An arginine on a loop of the target, a pyridoxamine 5'-phosphate oxidase family protein from Nocardia, met a cluster of acidic residues in the VH of the starting antibody Fv. The third VH loop lay against a mostly nonpolar patch, and VL covered a more polar surface. All structures and binding outcomes described here came from computation, not measurement.

Target: MGKRVVGTGSESSGDPRALSLVAALELLGYASAGRLIYIRHALPTLHPAGHLLEGGDLIVFLAATASLGPQRQVVSYQADPLDPATGLRWCVLVTGISNEITDPAEQRHYRTVMPLVAGARPRLLRIHPELAERIADLDGVNER

Starting Fv: VH: QVQLVQSGAEVKKPGSSVKVSCKASGYTFTDYFMHWVRQAPGQGLEWIGYIDPEDDKTEYNQKFKDKATITADESTNTAYMELSSLRSEDTAVYYCARAFLGFDYWGQGTLVTVSS VL: DIQMTQSPSTLSASVGDRVTITCSASSSIKSLHWYQQKPGKAPKLLIYTNVYRESGVPARFSGSGSGTEFTLTISSLQPDDFATYYCHQNDKAPSTFGQGTKVEVK

Co-folded model of the target and the binder:
Amino acid sequence: MGKRVVGTGSESSGDPRALSLVAALELLGYASAGRLIYIRHALPTLHPAGHLLEGGDLIVFLAATASLGPQRQVVSYQADPLDPATGLRWCVLVTGISNEITDPAEQRHYRTVMPLVAGARPRLLRIHPELAERIADLDGVNER
Amino acid sequence: QVQLVQSGAEVKKPGSSVKVSCKASGYTFTDYFMHWVRQAPGQGLEWIGYIDPEDDKTEYNQKFKDKATITADESTNTAYMELSSLRSEDTAVYYCARAFLGFDYWGQGTLVTVSS
Amino acid sequence: DIQMTQSPSTLSASVGDRVTITCSASSSIKSLHWYQQKPGKAPKLLIYTNVYRESGVPARFSGSGSGTEFTLTISSLQPDDFATYYCHQNDKAPSTFGQGTKVEVK
Repeated sequence: MGKRVVGTGSESSGDPRALSLVAALELLGYASAGRLIYIRHALPTLHPAGHLLEGGDLIVFLAATASLGPQRQVVSYQADPLDPATGLRWCVLVTGISNEITDPAEQRHYRTVMPLVAGARPRLLRIHPELAERIADLDGVNER
Repeated sequence: QVQLVQSGAEVKKPGSSVKVSCKASGYTFTDYFMHWVRQAPGQGLEWIGYIDPEDDKTEYNQKFKDKATITADESTNTAYMELSSLRSEDTAVYYCARAFLGFDYWGQGTLVTVSS
Repeated sequence: DIQMTQSPSTLSASVGDRVTITCSASSSIKSLHWYQQKPGKAPKLLIYTNVYRESGVPARFSGSGSGTEFTLTISSLQPDDFATYYCHQNDKAPSTFGQGTKVEVK
């Protein structure tokens, strides 16, 4: 579990993990880019990426030069969305199993939905979220 | 490693045309849109349009639709922008730029001077 | 078309100052980018998508904002930072830039 800072949320309810995952994914919807964290040649690698949410999955688009094989891999995706309801910026981290999207019809779909943001021919990953963490914005907390 | 190298400065008379080139290296040319941006002397940046080098589809800022023609040659990894019917107001530096999460790489710029 | 309006147009500052430049979009956008340009040089990407520093950009540069209001902050101005700064949206065609903010020595 990443560092948790007391925020303005309603985390006193009965299942904080389920709520935290749903809330973290909702927050990712307010951003369009972040960073993919994955293992390459036994080393952690960080790559700039864009994203969108669809059907509970995170769709990530990377530069075509990203060296990521088609094999399933546990990856993390980090972004810093601004919550419009509270004005707080969060550090959100989502972890799950990735699969590269190789079906041409799916590729055309995602490239059509975000053509200017994604560039011409990005590599596309689908991440099935299994863990999400939300950390309060340090600039917005009371620690001054 | 990524480089965009543009053709040299041009001095042109009103009514003529000019074709500026932008040669890409260090990446797969057809994987990214190539954008063109101009900057008149002492002025800000204006987007002209882009080309998808894979299928040659273009989109233009309406302001430049009848002025600029953007093309690409996949065999030489080169994008081109032709400006027609040049006027003194077309004097500017013209940049090519690659896009992935912003315009991450830019050419060095090509000064086009239109003078009578 | 989405109009991008920067403030201020010109800013006089000294080395060590905290500098803040704002950018307003005429309608909501998801991704705002910041560029630095020095005379005779191409623009250089500093911040992409509101908050992320491009590789090699010093930590004193930071971006913030969402929706229609965005900010570039230089926490402690250095001599290399005297330049013109542009905000930029590429969410919707036509892609548009702010008019620029010149940061000059006081």

Numbering is sequential along each chain, not by an antibody scheme. Antibody residues are marked VH or VL; unmarked ones, such as that arginine, Arg121, are the target's.

## Step 1: VH 32 and VL 48

The first swaps were VH tyrosine 32 to phenylalanine and VL tyrosine 48 to tryptophan. The VH tyrosine had touched Ala64 and hydrogen-bonded to its backbone, while the VL tyrosine, a framework residue, rested on Pro48.

Predicted affinity was higher, and the variant became the current lead. VH Phe32 gave up the hydrogen bond but lay against Ala63 and Ala64, and VL Trp48 spread over Ala33, Arg35 and Pro48. Broader packing probably helped, though either swap could have been responsible.

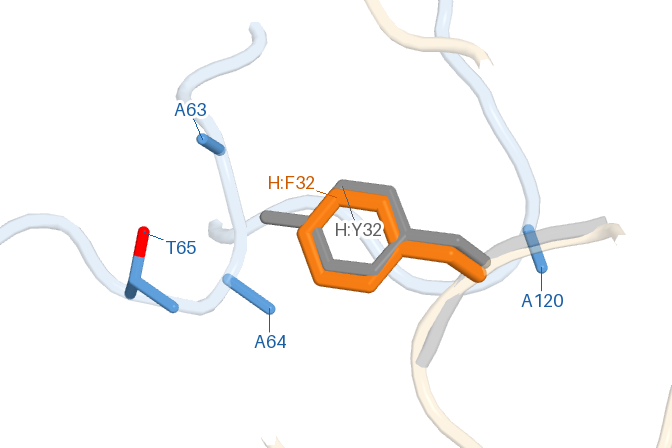
VH tyrosine 32 to phenylalanine near Ala63 and Ala64, with the old side chain gray, the new one orange and target residues blue. Only one of the repeated predictions is pictured each time, with dashes for its possible hydrogen bonds; the text counts only contacts that most of the models share.

## Step 2: VH 100 and VH 101

This step changed VH phenylalanine 100 to valine and VH leucine 101 to aspartate. The ring had nestled among Phe61, Leu62, Ala63 and Ala118. The leucine had touched Pro48 and Ala49 and shared a backbone hydrogen bond with Val117.

The predicted loss was large, and no reliable binding pose emerged. Shrinking one side chain and charging the other probably suited this nonpolar patch badly.

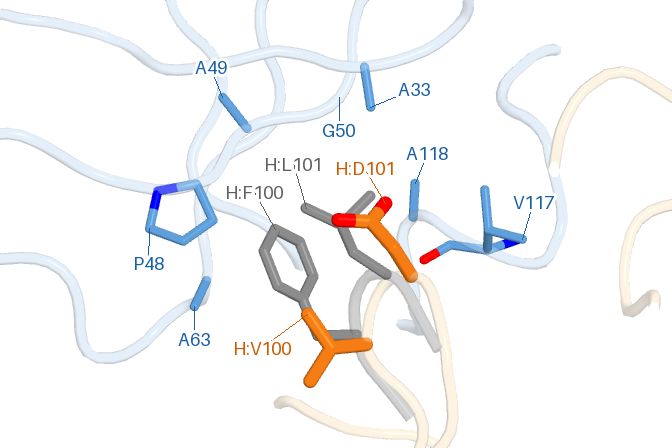
VH phenylalanine 100 to valine and leucine 101 to aspartate, overlaid on the earlier pose near Pro48, Ala63 and Ala118.

## Step 3: VH 52 and VL 49

Next came VH aspartate 52 to glutamate and VL threonine 49 to serine. The aspartate had formed a salt bridge with Arg121, and the threonine had leaned on Ala33.

Predicted affinity was about level, so the current lead stayed. The longer VH Glu52 paired with Arg111 instead, and VL Ser49 only grazed Ala33. VH Phe32, Phe33 and Glu54 lost contact with the target's Ala64, Leu116 and Arg121, respectively. The new salt bridge may have offset these losses.

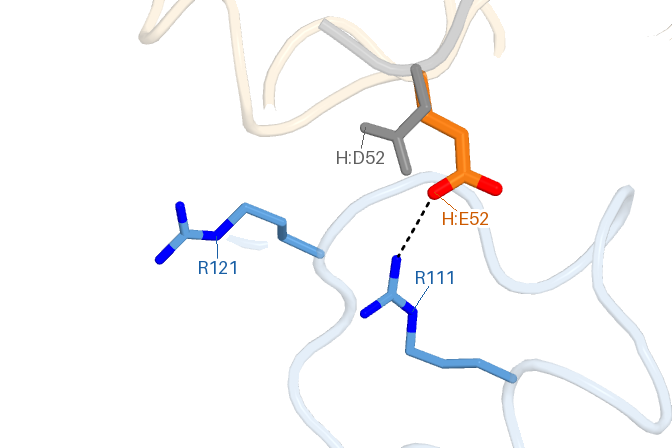
VH aspartate 52 to glutamate, with Arg111 and Arg121.

## Step 4: VH 101 and VL 30

VH leucine 101 to methionine, at the Pro48 and Ala49 contact, was paired with VL lysine 30 to arginine. The lysine had touched Ser32 and hydrogen-bonded to the Gly29 backbone.

The variant came out far behind in the prediction and could not be placed with confidence. Both swaps kept their chemical class, so shape may have mattered, perhaps the branching of leucine.

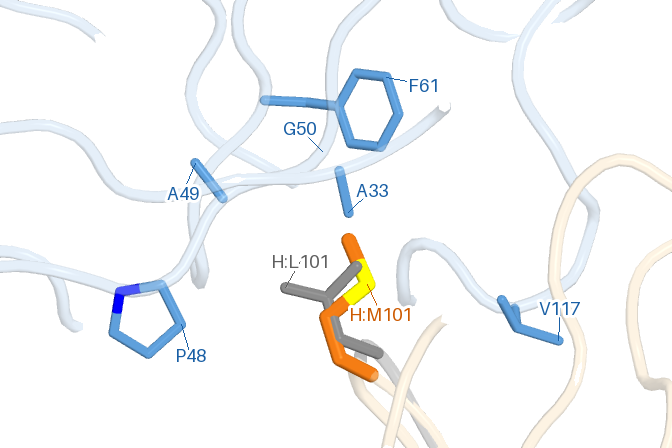
VH leucine 101 to methionine, near Pro48, Ala49 and Val117.

## Step 5: VH 33 and VL 52

The swaps were VH phenylalanine 33 to leucine and VL tyrosine 52 to phenylalanine. The VH ring had covered Leu116, Gly119 and Ala120. The tyrosine had lain along Ala33, Gly34, Arg35 and Asp80, hydrogen-bonding to the backbones of Ala33 and Asp80.

This was a far poorer predicted binder, with no dependable pose. Losing the flat VH ring, the VL hydroxyl or both could have been the cause.

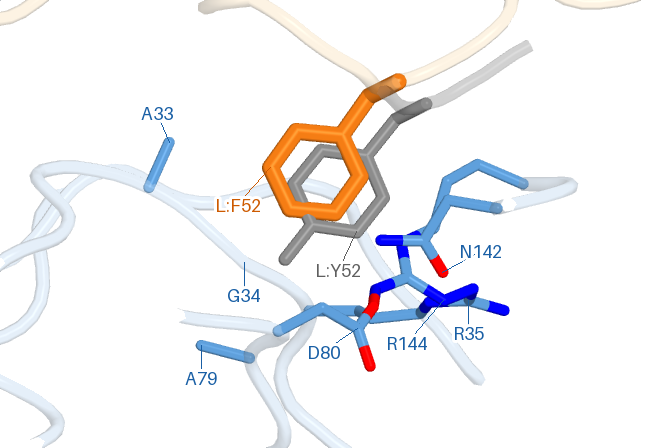
VL tyrosine 52 to phenylalanine, near Ala33, Arg35 and Asp80.

## Step 6: VH 32 and VL 51

A reversal, VH phenylalanine 32 to tyrosine, accompanied VL valine 51 to serine. The phenylalanine had touched Ala63 and Ala64, and the valine Arg89.

The prediction hardly moved, and the current lead was kept. VH Tyr32 regained its hydrogen bond to Ala64 but left Ala63, while VL Ser51 only brushed Asp80 and Arg89. Unless the swaps cancelled out, this pointed to the VL tryptophan as the likelier source of the gain in step 1.

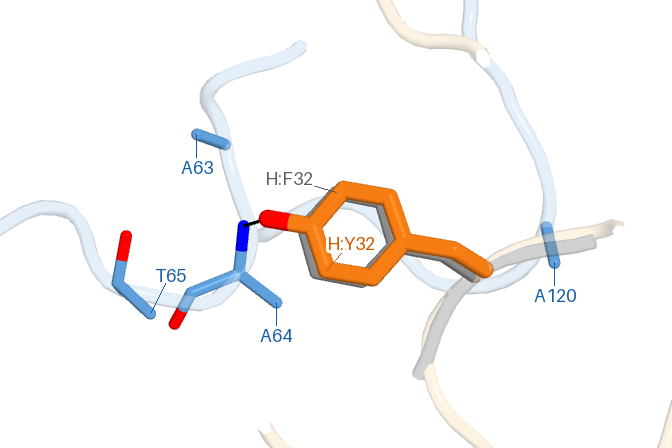
VH phenylalanine 32 to tyrosine, beside Ala63 and Ala64.

## Step 7: VL 48 and VL 52

VL tryptophan 48 to tyrosine shrank the ring covering Ala33, Arg35 and Pro48. VL tyrosine 52 to phenylalanine again altered the residue bonded to the Ala33 and Asp80 backbones.

Predicted affinity was lower. VL Tyr48 reached only Pro48, VL Phe52 kept its packing on Ala33 through Arg35 but lost the hydrogen bonds, and VL Val51 left Arg89. Either swap could have been costly. Since a pose survived here, the VH swap probably contributed to the larger loss in step 5.

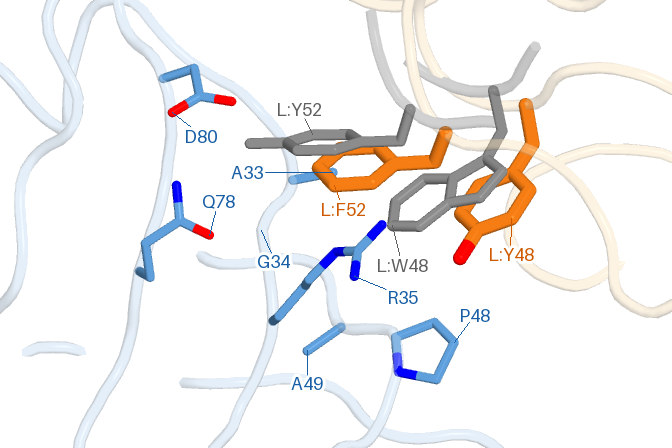
VL tryptophan 48 to tyrosine and tyrosine 52 to phenylalanine, with Arg35, Pro48 and Asp80.

## Step 8: VH 101 and VL 31

This step combined VH leucine 101 to tyrosine with VL serine 31 to glycine. The leucine had sat against Pro48 and Ala49, and the serine had hydrogen-bonded to Ser32.

A large predicted loss followed, leaving the pose uncertain. Tyrosine may have been too bulky for the leucine's space, and glycine had no hydroxyl to offer Ser32.

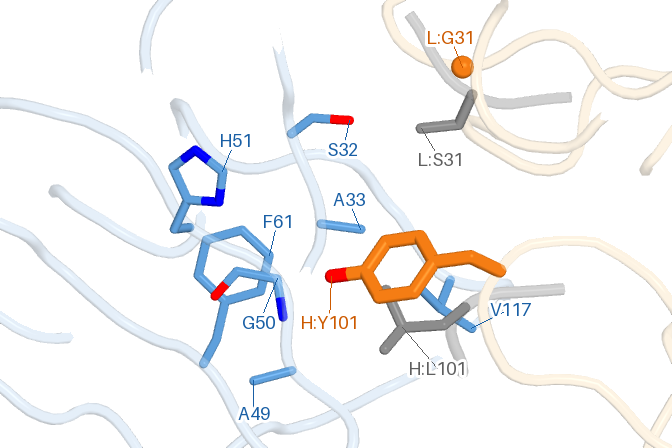
VH leucine 101 to tyrosine and VL serine 31 to glycine, near Ser32, Ala49 and Phe61.

## Step 9: VL 51 and VL 90

Two side chains grew: VL valine 51 to leucine and VL asparagine 90 to tyrosine. They had touched Arg89 and Leu116, respectively.

The variant came out ahead in the prediction and became the current lead. VL Leu51 reached Asp80 as well as Arg89, and VL Tyr90 covered Leu116 and Val117, although VH Phe33 lost Leu116. One or both larger side chains probably buried more surface, with the ring a natural match for two nonpolar helix residues.

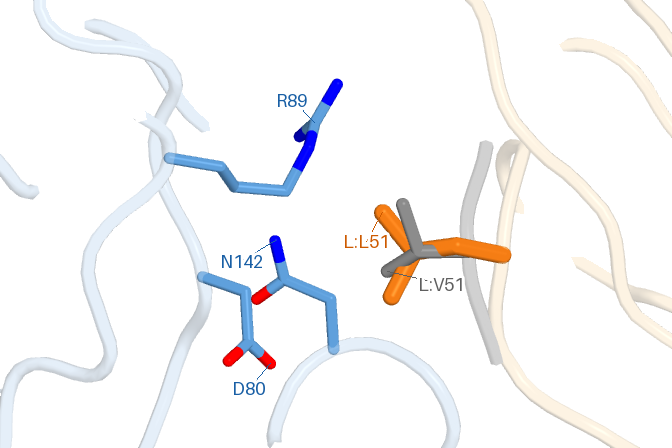
VL valine 51 to leucine, beside Asp80 and Arg89.

## Step 10: VH 31 and VL 52

Charges changed with VH aspartate 31 to lysine and VL tyrosine 52 to glutamate. The aspartate had touched Ala64 and Arg121, bonding backbone to backbone with the latter. The tyrosine had packed against Gly34, Arg35 and Asp80, hydrogen-bonding to both the backbone and side chain of Asp80.

Predicted affinity was far lower, and no trustworthy pose was found. Repulsion was plausible at both sites, with lysine near Arg121 and glutamate near Asp80.

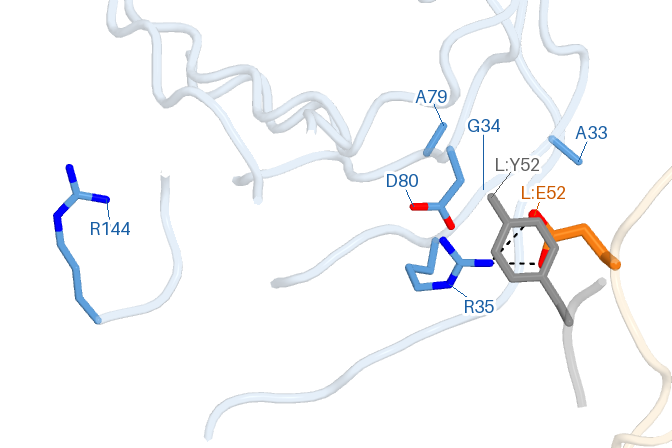
VL tyrosine 52 to glutamate, near Gly34, Arg35 and Asp80.

## Step 11: VH 32 and VL 53

VH phenylalanine 32 to tryptophan came with VL arginine 53 to glutamate. In the current lead, the phenylalanine touched Ala64 and Thr65, and the arginine had no lasting target contact.

The prediction was essentially unchanged, and neither swap was kept. VH Trp32 lay on Ala63 and Ala64, while VL Glu53 also found no steady partner. VH 32 seemed to accept aromatic rings of different sizes.

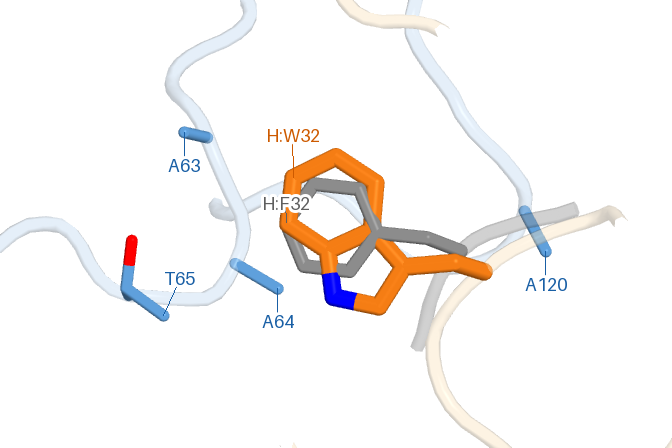
VH phenylalanine 32 to tryptophan, with Ala63, Ala64 and Thr65.

## Step 12: VH 32 and VH 33

Neighboring rings were swapped, VH phenylalanine 32 to serine and VH phenylalanine 33 to proline. The first had rested on Ala64 and Thr65, the second on Gly119 and Ala120.

The result was a much poorer predicted binder. VH Ser32 made no stable contact, although VH Pro33 still touched Gly119 and Ala120. VH Glu54 lost its salt bridge to Arg121, and VH Phe100 lost Phe61 and Ala118, suggesting that one or both rings had helped position the other VH loops.

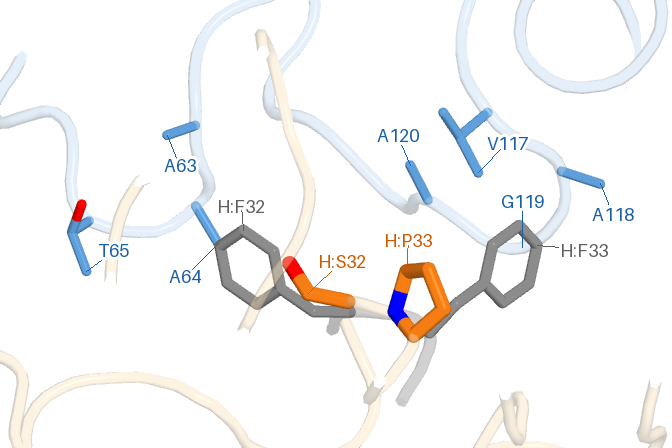
VH phenylalanine 32 to serine and phenylalanine 33 to proline, near Ala64, Thr65, Gly119 and Ala120.

## Step 13: VH 30 and VL 90

Here the swaps were VH threonine 30 to asparagine and VL tyrosine 90 to histidine. The threonine's backbone had hydrogen-bonded to Arg121, and the tyrosine had covered Leu116 and Val117.

This pair came out behind in the prediction. VH Asn30 scarcely reached Arg121, VH Glu54 lost its salt bridge there, and VL His90 kept only Leu116. VH Phe32 traded Ala64 for Ala120, and VH Phe33 gained a backbone bond to Gly119, apparently too little to repay the losses at Arg121 and Val117.

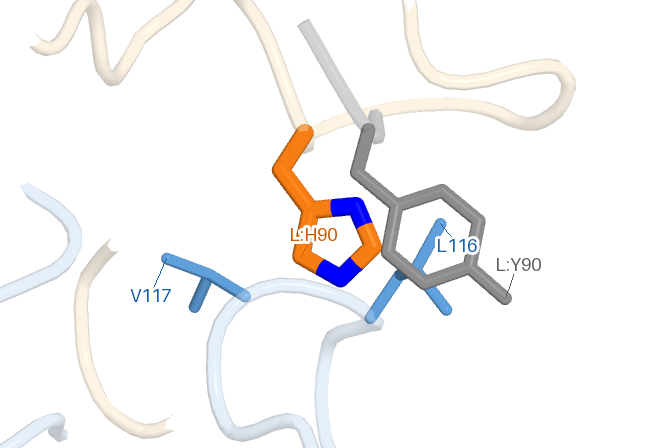
VL tyrosine 90 to histidine, beside Leu116 and Val117.

## Step 14: VH 98 and VL 52

VH arginine 98 to glycine was tried with VL tyrosine 52 to valine. The arginine had only skimmed Thr65, whereas the tyrosine had lain on Gly34 and Arg35 and bonded to Asp80.

Predicted affinity fell steeply, with no convincing pose. Valine could supply neither the ring nor the hydroxyl, and glycine may have loosened the base of the third VH loop.

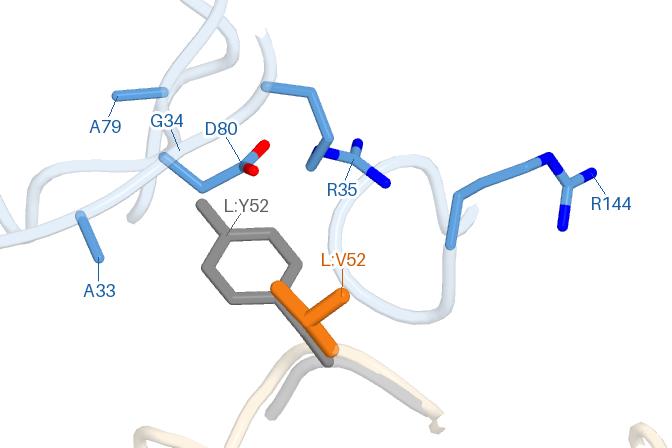
VL tyrosine 52 to valine, overlaid on the earlier pose near Gly34, Arg35 and Asp80.

## Step 15: VH 30 and VH 101

This step changed VH threonine 30 to arginine and VH leucine 101 to phenylalanine. Their backbones had bonded to Arg121 and Val117, respectively, and the leucine had also touched Pro48 and Ala49.

The variant trailed far behind in the prediction, its placement unresolved. The new arginine may have repelled Arg121. Every replacement of VH Leu101 had accompanied a large loss, which suggested a close fit for leucine, although none was tested alone.

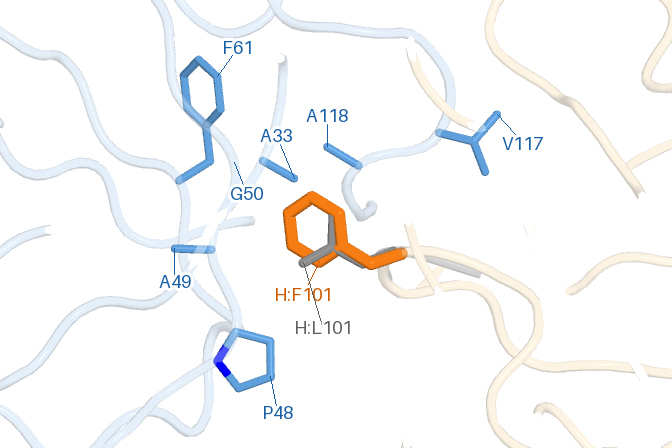
VH leucine 101 to phenylalanine, near Pro48, Ala49 and Val117.

## Step 16: VH 99 and VL 95

The swaps were VH alanine 99 to valine and VL serine 95 to alanine. The alanine had just brushed Gly119, and the serine had no consistent target contact.

There was a predicted gain, making this the current lead. VH Val99 packed against Val117, while VL Ala95 still lacked a steady partner. The new nonpolar contact was a plausible reason, though an indirect effect of the VL swap could not be excluded.

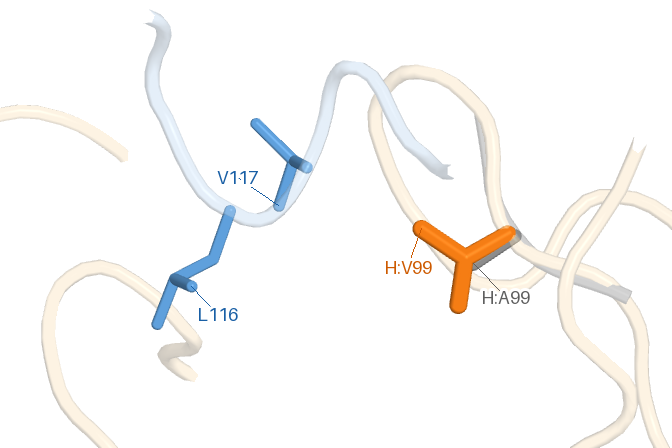
VH alanine 99 to valine, with Leu116 and Val117.

## What the predictions favored

The design from step 16 was the best overall, a far better predicted binder than the start, with a confidently modelled interface. It carried forward VH Phe32 and Val99, and VL Trp48, Leu51, Tyr90 and Ala95.

Final Fv: VH: QVQLVQSGAEVKKPGSSVKVSCKASGYTFTDFFMHWVRQAPGQGLEWIGYIDPEDDKTEYNQKFKDKATITADESTNTAYMELSSLRSEDTAVYYCARVFLGFDYWGQGTLVTVSS VL: DIQMTQSPSTLSASVGDRVTITCSASSSIKSLHWYQQKPGKAPKLLIWTNLYRESGVPARFSGSGSGTEFTLTISSLQPDDFATYYCHQYDKAPATFGQGTKVEVK

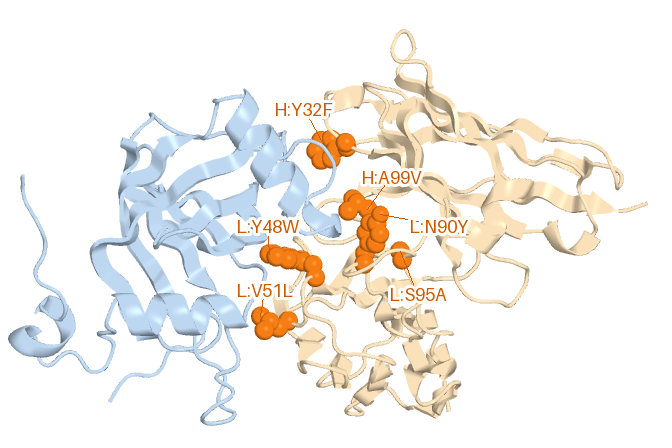
The final complex, with the target pale blue, the binder pale orange and side chains that differ from the start as orange spheres.

Because swaps came in pairs, single-position preferences remained inferences. The predictions favored a nonpolar core, with VH Phe100 against Phe61 through Ala63, VH Leu101 against Pro48 and Ala49, and VH Val99 and VL Tyr90 meeting at Val117. Around it, they favored an aromatic ring at VH 32, phenylalanine at VH 33, and acidic side chains at VH 52 and VH 54 facing Arg121. On the more polar side, they favored VL Tyr52 bonded to Asp80, flanked by the broad VL Trp48 and by VL Leu51.

They disfavored variants that replaced VH Leu101 or VL Tyr52, removed the rings at VH 33 or VH 100, or put positive charge near Arg121. The predicted gains came with larger hydrophobic side chains that extended the packing while those anchors stayed in place.